# Reading a minibinder's interface with a DUF2508 protein

A tyrosine stands out on the helical face of our target, a DUF2508 family protein from Lachnospiraceae, offering a ring to pack against and a hydroxyl for hydrogen bonding. Facing it is an 81-residue minibinder. Every structure and outcome here comes from computation, with nothing measured.

Target: MKLFKPSKETDDRYTLLKDDLARTTAELNIAYTNLQNVVEPDLIDYYIYQAKAVQMRYKFLLECVKKIEDSYAKNPL

Starting binder: MARKKRRSKESTERLKRDLKPVVQAIKSSNLSDESKVRLLELLLDFFQTILDSPEDEEDEELARRPAKMIRSLIRRRERAA

Modelled complex:
């Protein structure tokens, strides 16, 4: 199996990660929008916890993307 | 005919779209000051995450002003107590 080709497999993985990051950003937008519609204290706490979970996923995906971009900059000359 | 370059602009537009109207809605809401601070801290965390690991220079530029503004809003409310 091929496992080190940085041109094709890395490009596909990078594209999927950026797409997933975009979807997670859209989930953040929805979560934040829902916060402005919720005025009851019990629901506010629930949506804050949900938003924090999505923020953690966003941070993880961003780190994955950064790792790939870092390897491109390191770049085999 | 080359369409690959639109992804950078789409990421920038998402950032703008996601957070500007939410900050305005929080400010104009009838929520308590404590609840507003908690929500503003959530949004600040998002911008701070971008500032710590920006995808590109445009994302960093877009996150800098909202983070500064939100931080100022939080500090003013804490001082007014």

That tyrosine is target Tyr32, initially covered by binder Leu19, Val22 and Leu43. Each candidate carries mutations in the binder and is compared with the template, the best design so far.

## Ser35→Asn/Ser53→Asn

Q: Would you keep Ser35→Asn/Ser53→Asn or drop it?

A: Keep it; predicted binding improves, making this the template. Both serines only graze the target. Asn35, on helix 2, now rests against target Ile44, and Asn53, in the following loop, against target Leu62. Extra reach plausibly helps, though neither mutation is tested alone.

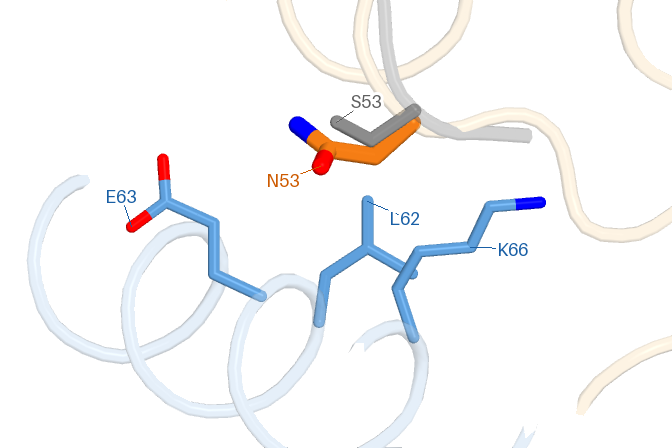
Ser53→Asn beside target Leu62, Glu63 and Lys66, with the old side chain gray, the new one orange and target residues blue. Here and below, any dashes link polar atoms that lie close in one sampled model; the text counts only contacts that most of the models share.

## Thr49→Ile

Q: Does Thr49→Ile make this a weaker binder?

A: No, a stronger one by prediction, and it is carried forward. Both side chains on helix 2 meet target Tyr58 and Lys59. Isoleucine is larger and lacks the hydroxyl, which probably suits the aromatic ring and the lysine's hydrocarbon stem.

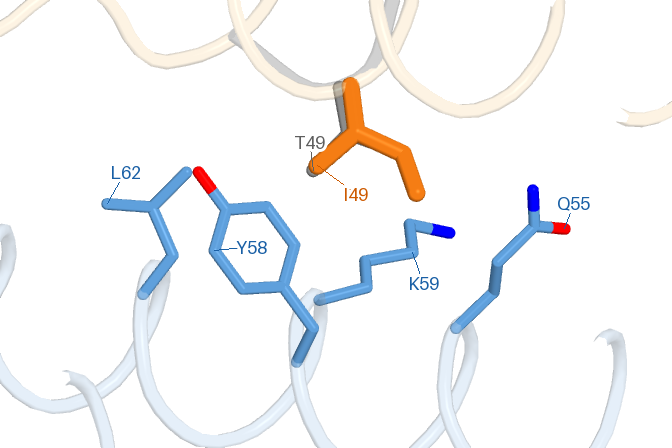
Thr49→Ile beside target Tyr58 and Lys59.

## Leu42→Gly

Q: How does Leu42→Gly compare with the template in affinity?

A: Its predicted affinity falls short, so the template stays. Binder Leu42, on helix 2, nestles among target Tyr32, Ala51, Lys52 and Gln55. Glycine retains only the backbone hydrogen bond to Gln55, and the binder shifts. Lost packing is the likely cost, perhaps compounded by a floppier helix.

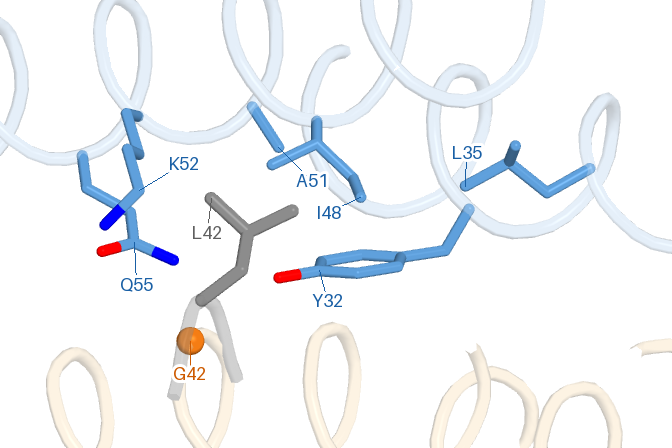
Leu42→Gly amid target Tyr32, Ala51, Lys52 and Gln55.

## Met1→Leu/Phe46→Ser

Q: Would Met1→Leu/Phe46→Ser strengthen the grip?

A: No, the modelled grip weakens, and we discard the pair. Position 1 makes no lasting contact either way. On helix 2, Phe46 lies against target Leu28, Tyr32 and Tyr58. Serine hydrogen-bonds to target Tyr32 and Gln55 but gives up Leu28 and Tyr58, apparently a poor trade.

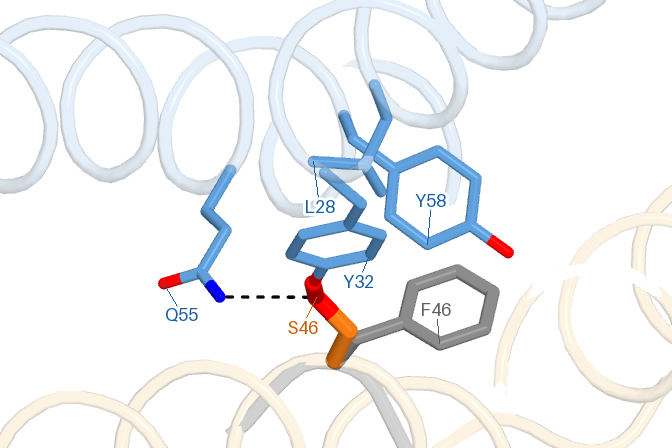
Phe46→Ser near target Leu28, Tyr32, Gln55 and Tyr58.

## Lys4→Thr

Q: True or false: Lys4→Thr weakens binding.

A: False; computed binding hardly moves, and the template stands. In the binder's opening loop, lysine brushes target Lys18 and threonine brushes target Thr15, so little seems at stake.

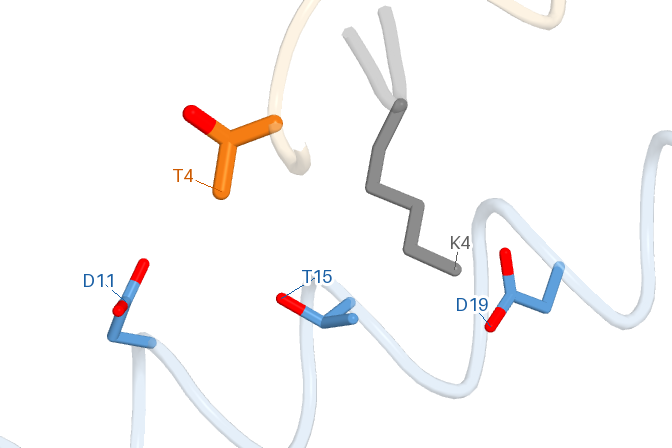
Lys4→Thr near target Asp11, Thr15 and Asp19.

## Lys4→Asn/Ala25→Ser

Q: Would you keep Lys4→Asn/Ala25→Ser or drop it?

A: Either would do; predicted binding is about level, so we stay with the template. Asn4 loses a glancing touch on target Lys18, while Ser25, on helix 1, meets target Gln36 just as the similarly small alanine does.

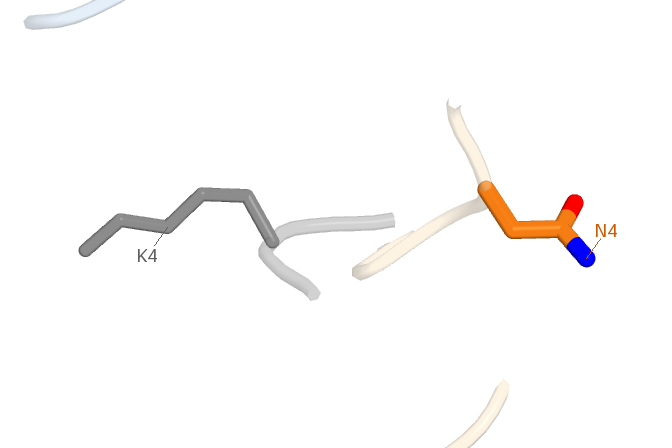
Lys4→Asn, with the old binder laid onto the new pose and no target residue close enough to draw.

## Leu39→Glu/Pro54→Glu

Q: Does Leu39→Glu/Pro54→Glu make a weaker binder?

A: Yes, far weaker by prediction, and it is dropped. No reliable bound arrangement emerges. In the template, Leu39 on helix 2 touches target Leu35 and Ile48, and the loop backbone at Pro54 hydrogen-bonds to target Lys66. A charge on that greasy patch is a likely problem, though the loop mutation may contribute.

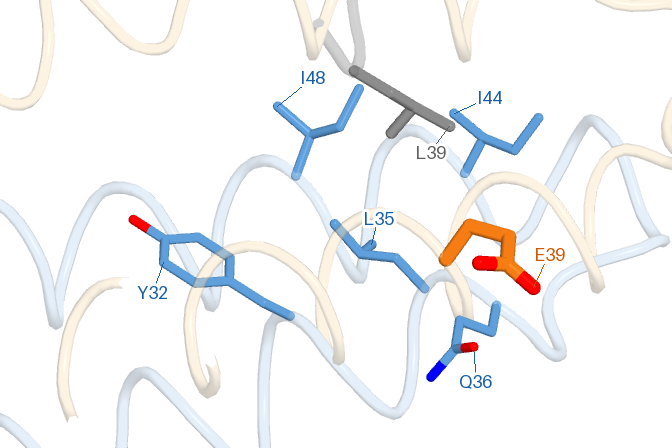
Leu39→Glu laid onto the template's pose, near target Leu35 and Ile48.

## Lys4→Pro/Leu15→Thr

Q: Where does Lys4→Pro/Leu15→Thr stand against the template?

A: It matches closely in expected affinity and is not adopted. Pro4 has no stable partner. On helix 1, Leu15 contacts target Thr25, Leu28, Asn29 and Tyr32, whereas threonine only skims Asn29. Either that packing matters little, or gains elsewhere, such as binder Phe46 meeting target Gln55, compensate.

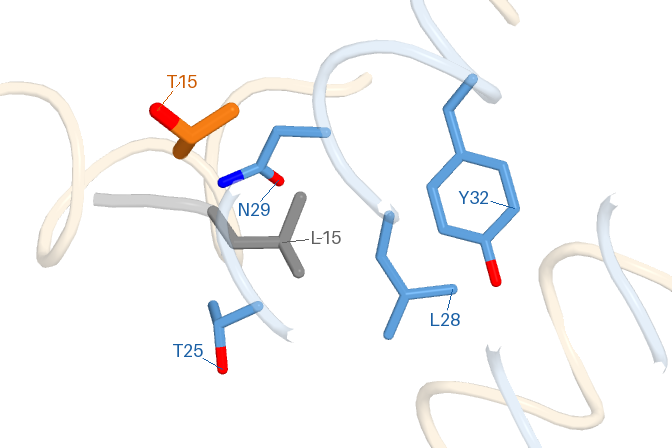
Leu15→Thr facing target Thr25, Leu28, Asn29 and Tyr32.

## Arg7→Leu/Leu42→His

Q: Would Arg7→Leu/Leu42→His tighten the binder's hold?

A: No, predicted binding falls sharply, so the template remains. The candidate cannot be placed with confidence. It removes the helix 1 arginine that pairs with target Asp19 and puts a polar ring where Leu42 fits against target Ala51 and Lys52. Either could hurt.

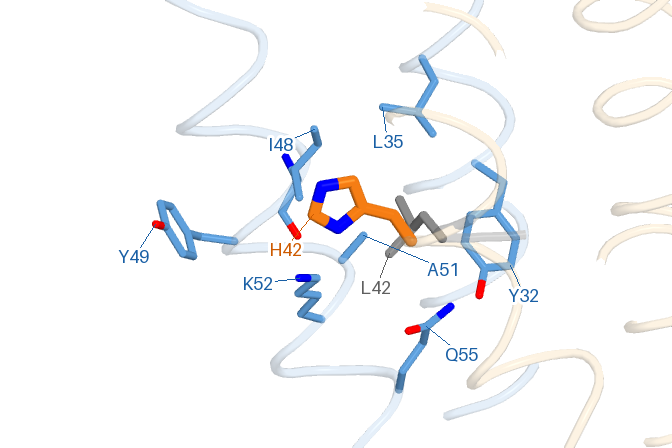
Leu42→His laid onto the template's pose, among target Ile48, Ala51, Lys52 and Gln55.

## Lys4→Asn/Phe46→Gln

Q: True or false: Lys4→Asn/Phe46→Gln makes a weaker binder.

A: False; it is predicted to bind more strongly and becomes the template. Asn4 again has no steady contact. Gln46 lets go of target Leu28 but keeps Tyr32 and Tyr58, adding a hydrogen bond to Tyr32. Unlike serine, glutamine may be long enough to make that bond while still reaching Tyr58, although it is not tested alone.

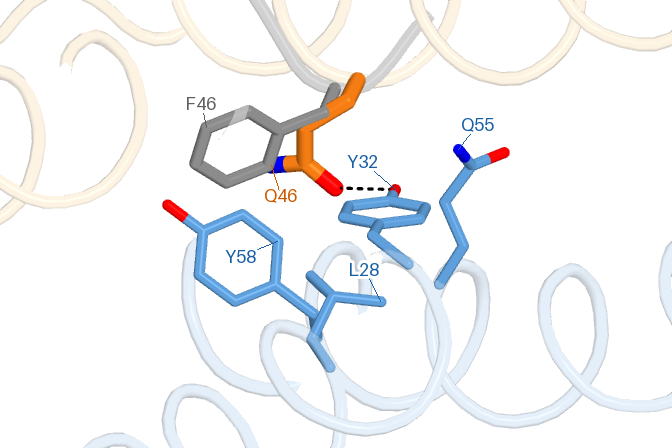
Phe46→Gln beside target Tyr32 and Tyr58.

## Arg3→Met/Arg14→Leu/Ile49→Asp

Q: Is Arg3→Met/Arg14→Leu/Ile49→Asp one to keep or to drop?

A: Drop it; computed binding suffers badly, leaving no trustworthy complex. In the template, loop residue Arg3 has no steady partner and Arg14 on helix 1 scarcely reaches target Asn29. Suspicion therefore falls on Asp49, which puts a charge where isoleucine lies against target Gln55, Tyr58 and Lys59.

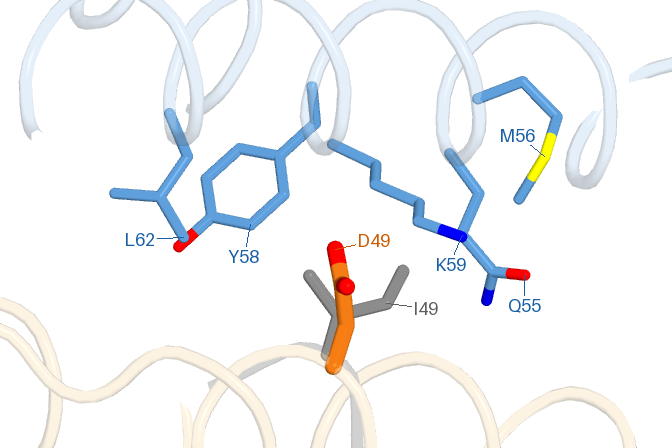
Ile49→Asp laid onto the template's pose, near target Gln55, Tyr58 and Lys59.

## Ala25→Lys/Arg38→Leu/Gln46→Val

Q: Does Ala25→Lys/Arg38→Leu/Gln46→Val weaken binding?

A: No, predicted binding strengthens, and all three enter the template. On helix 2, Leu38 trades arginine's salt bridge with target Asp45 for broader packing across Asp45, Ile48 and Tyr49. Val46 leaves the target's tyrosines for Gln55, and Lys25 loses alanine's contact with target Gln36.

The binder shifts: helix 1 gives up contacts with target Tyr32, and binder Glu41 forms a salt bridge with target Lys52. Helix 2 may be better seated, but no single mutation can claim the gain.

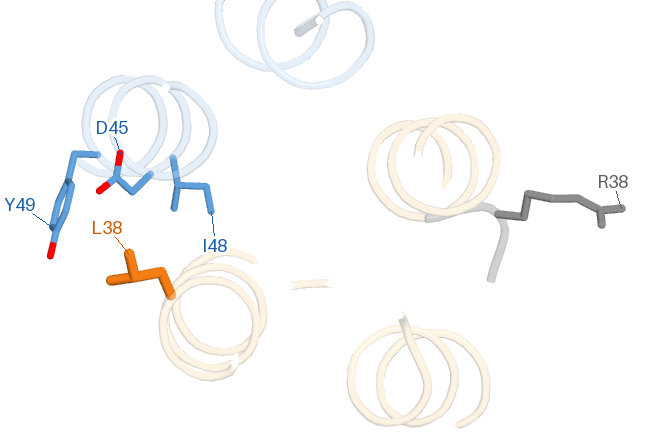
Arg38→Leu by target Asp45, Ile48 and Tyr49, with the old binder laid onto the new pose.

## Leu31→His

Q: How does the affinity of Leu31→His compare with the template's?

A: It is predicted to be lower, so leucine stays. Both side chains at this loop position only graze target Ile44. Binder Asn35 loses its packing on that isoleucine, but the contacts offer no clear explanation.

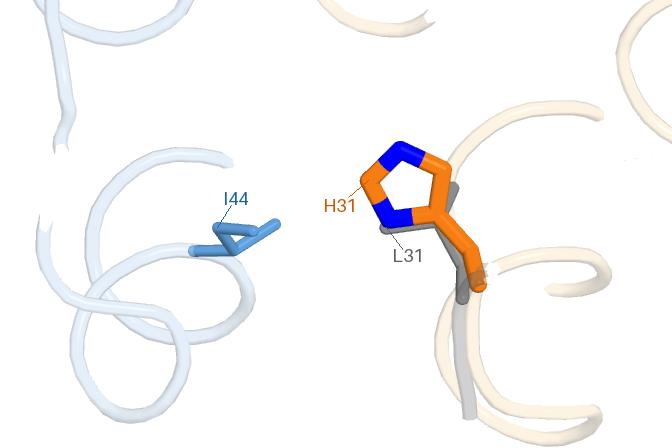
Leu31→His near target Ile44.

## Val46→Pro/Pro66→Glu

Q: Would Val46→Pro/Pro66→Glu give a firmer grip?

A: No, the expected grip is much weaker, and we reject it. No convincing pose is found. Proline lacks the backbone hydrogen a helix needs and may distort helix 2 where Val46 meets target Gln55. Meanwhile, a charged residue replaces Pro66 of helix 3, which sits against target Tyr32.

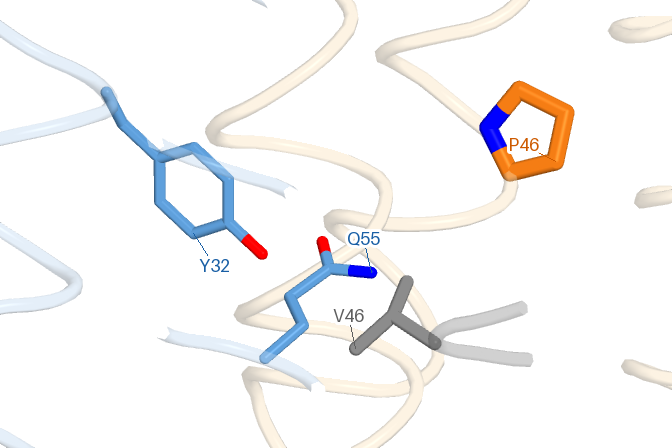
Val46→Pro laid onto the template's pose, near target Tyr32 and Gln55.

## Leu39→Ile/Met69→Glu

Q: True or false: Leu39→Ile/Met69→Glu weakens binding.

A: True; modelled binding is far weaker, and the template holds. Ile39 keeps target Ile48 and adds Leu35. On helix 3, however, Met69 spans target Tyr32, Leu35 and Gln36, and glutamate holds none of them. The binder shifts, and its Leu38 loses target Asp45 and Tyr49. Losing methionine's flexible, nonpolar chain seems the likelier cause.

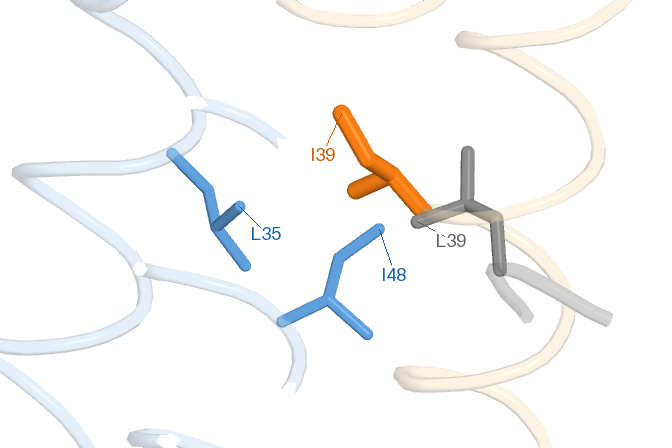
Leu39→Ile beside target Leu35 and Ile48.

## Glu41→Ala/Leu42→Lys/Arg76→Gln

Q: Would you keep or drop Glu41→Ala/Leu42→Lys/Arg76→Gln?

A: Drop it; predicted binding deteriorates greatly, with no dependable placement. Ala41 cannot form the salt bridge to target Lys52, and Lys42 would bring a like charge beside it, in a spot leucine fills. Replacing Arg76, which touches target Asn37 from helix 3, may add to the damage.

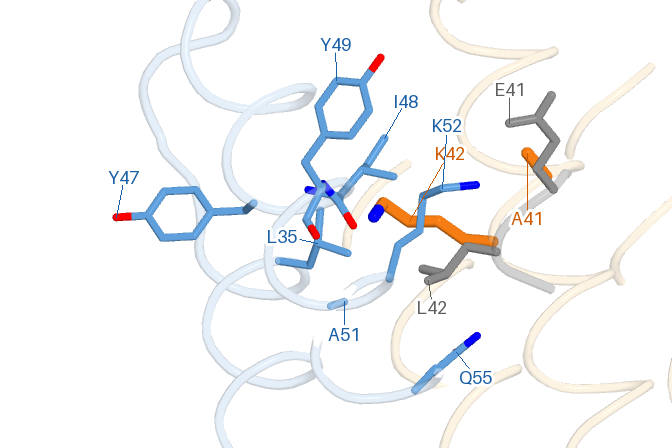
Leu42→Lys/Glu41→Ala laid onto the template's pose, near target Ile48, Ala51, Lys52 and Gln55.

## Leu38→Arg/Met69→Gln/Ser72→Gly

Q: Does Leu38→Arg/Met69→Gln/Ser72→Gly yield a weaker binder?

A: Yes, weaker as computed, so we set it aside. Arg38 regains its salt bridge with target Asp45 but loses Tyr49. On helix 3, Gln69 forfeits methionine's packing and Gly72 loses target Gln36. The binder shifts and helix 1 recovers contacts, apparently too little to compensate.

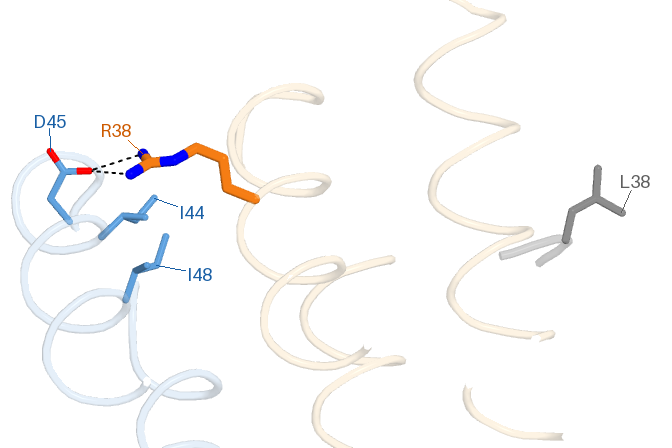
Leu38→Arg by target Ile44, Asp45 and Ile48, with the old binder laid onto the new pose.

## Asn35→Arg/Leu42→His/Glu55→Asp

Q: How does Asn35→Arg/Leu42→His/Glu55→Asp fare against the template?

A: It falls far short in predicted affinity and is discarded. The binder docks differently. Arg35 gains a salt bridge to target Asp45, and loop residue Asp55 keeps one with target Lys66 but nears the like-charged Asp70. His42 abandons target Ile48, Ala51 and Lys52, touching Gln55 and Met56. Losing leucine's fit is again a plausible cause.

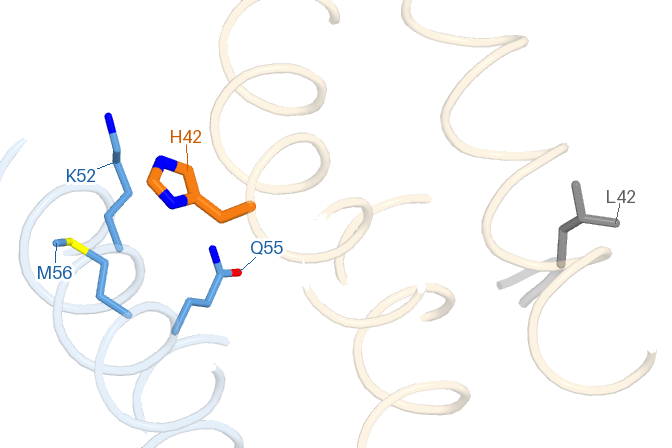
Leu42→His by target Lys52, Gln55 and Met56, with the old binder laid onto the new pose.

## What this target wants

The best design is the Ala25→Lys/Arg38→Leu/Gln46→Val candidate, which also inherits Lys4→Asn/Ser35→Asn/Thr49→Ile/Ser53→Asn. It is predicted to bind far better than the start, with a confidently modelled interface.

Final binder: MARNKRRSKESTERLKRDLKPVVQKIKSSNLSDENKVLLLELLLDVFQIILDNPEDEEDEELARRPAKMIRSLIRRRERAA

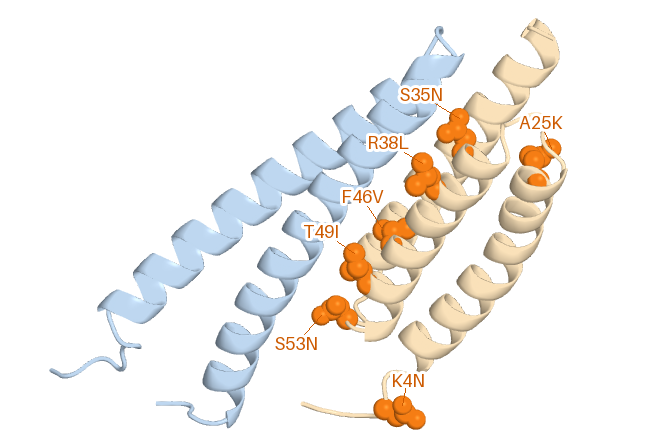
The final complex, with the target pale blue, the binder pale orange and side chains that differ from the start as orange spheres.

The predictions favor a nonpolar stripe along binder helix 2: Leu38, Leu39 and Leu42 around target Ile48, and Ile49 against target Tyr58 and Lys59. Single mutations support Leu42 and Ile49 most directly. Position 46 is more permissive, with glutamine and valine both appearing in improved candidates.

On helix 3, they favor Pro66 and Met69 against target Tyr32, though that evidence comes from combined mutations. Polar residues line the edges: binder Asn35 and Asn53 reach target Ile44 and Leu62, while binder Glu41 and Glu55 pair with target Lys52 and Lys66. Position 4 appears to matter little.

The predictions argue against charges at binder positions 39, 42, 49, 66 and 69, glycine or histidine at 42, serine or proline at 46, and histidine at 31. Here, a new hydrogen bond or salt bridge seldom seems to repay the loss of well-fitted packing.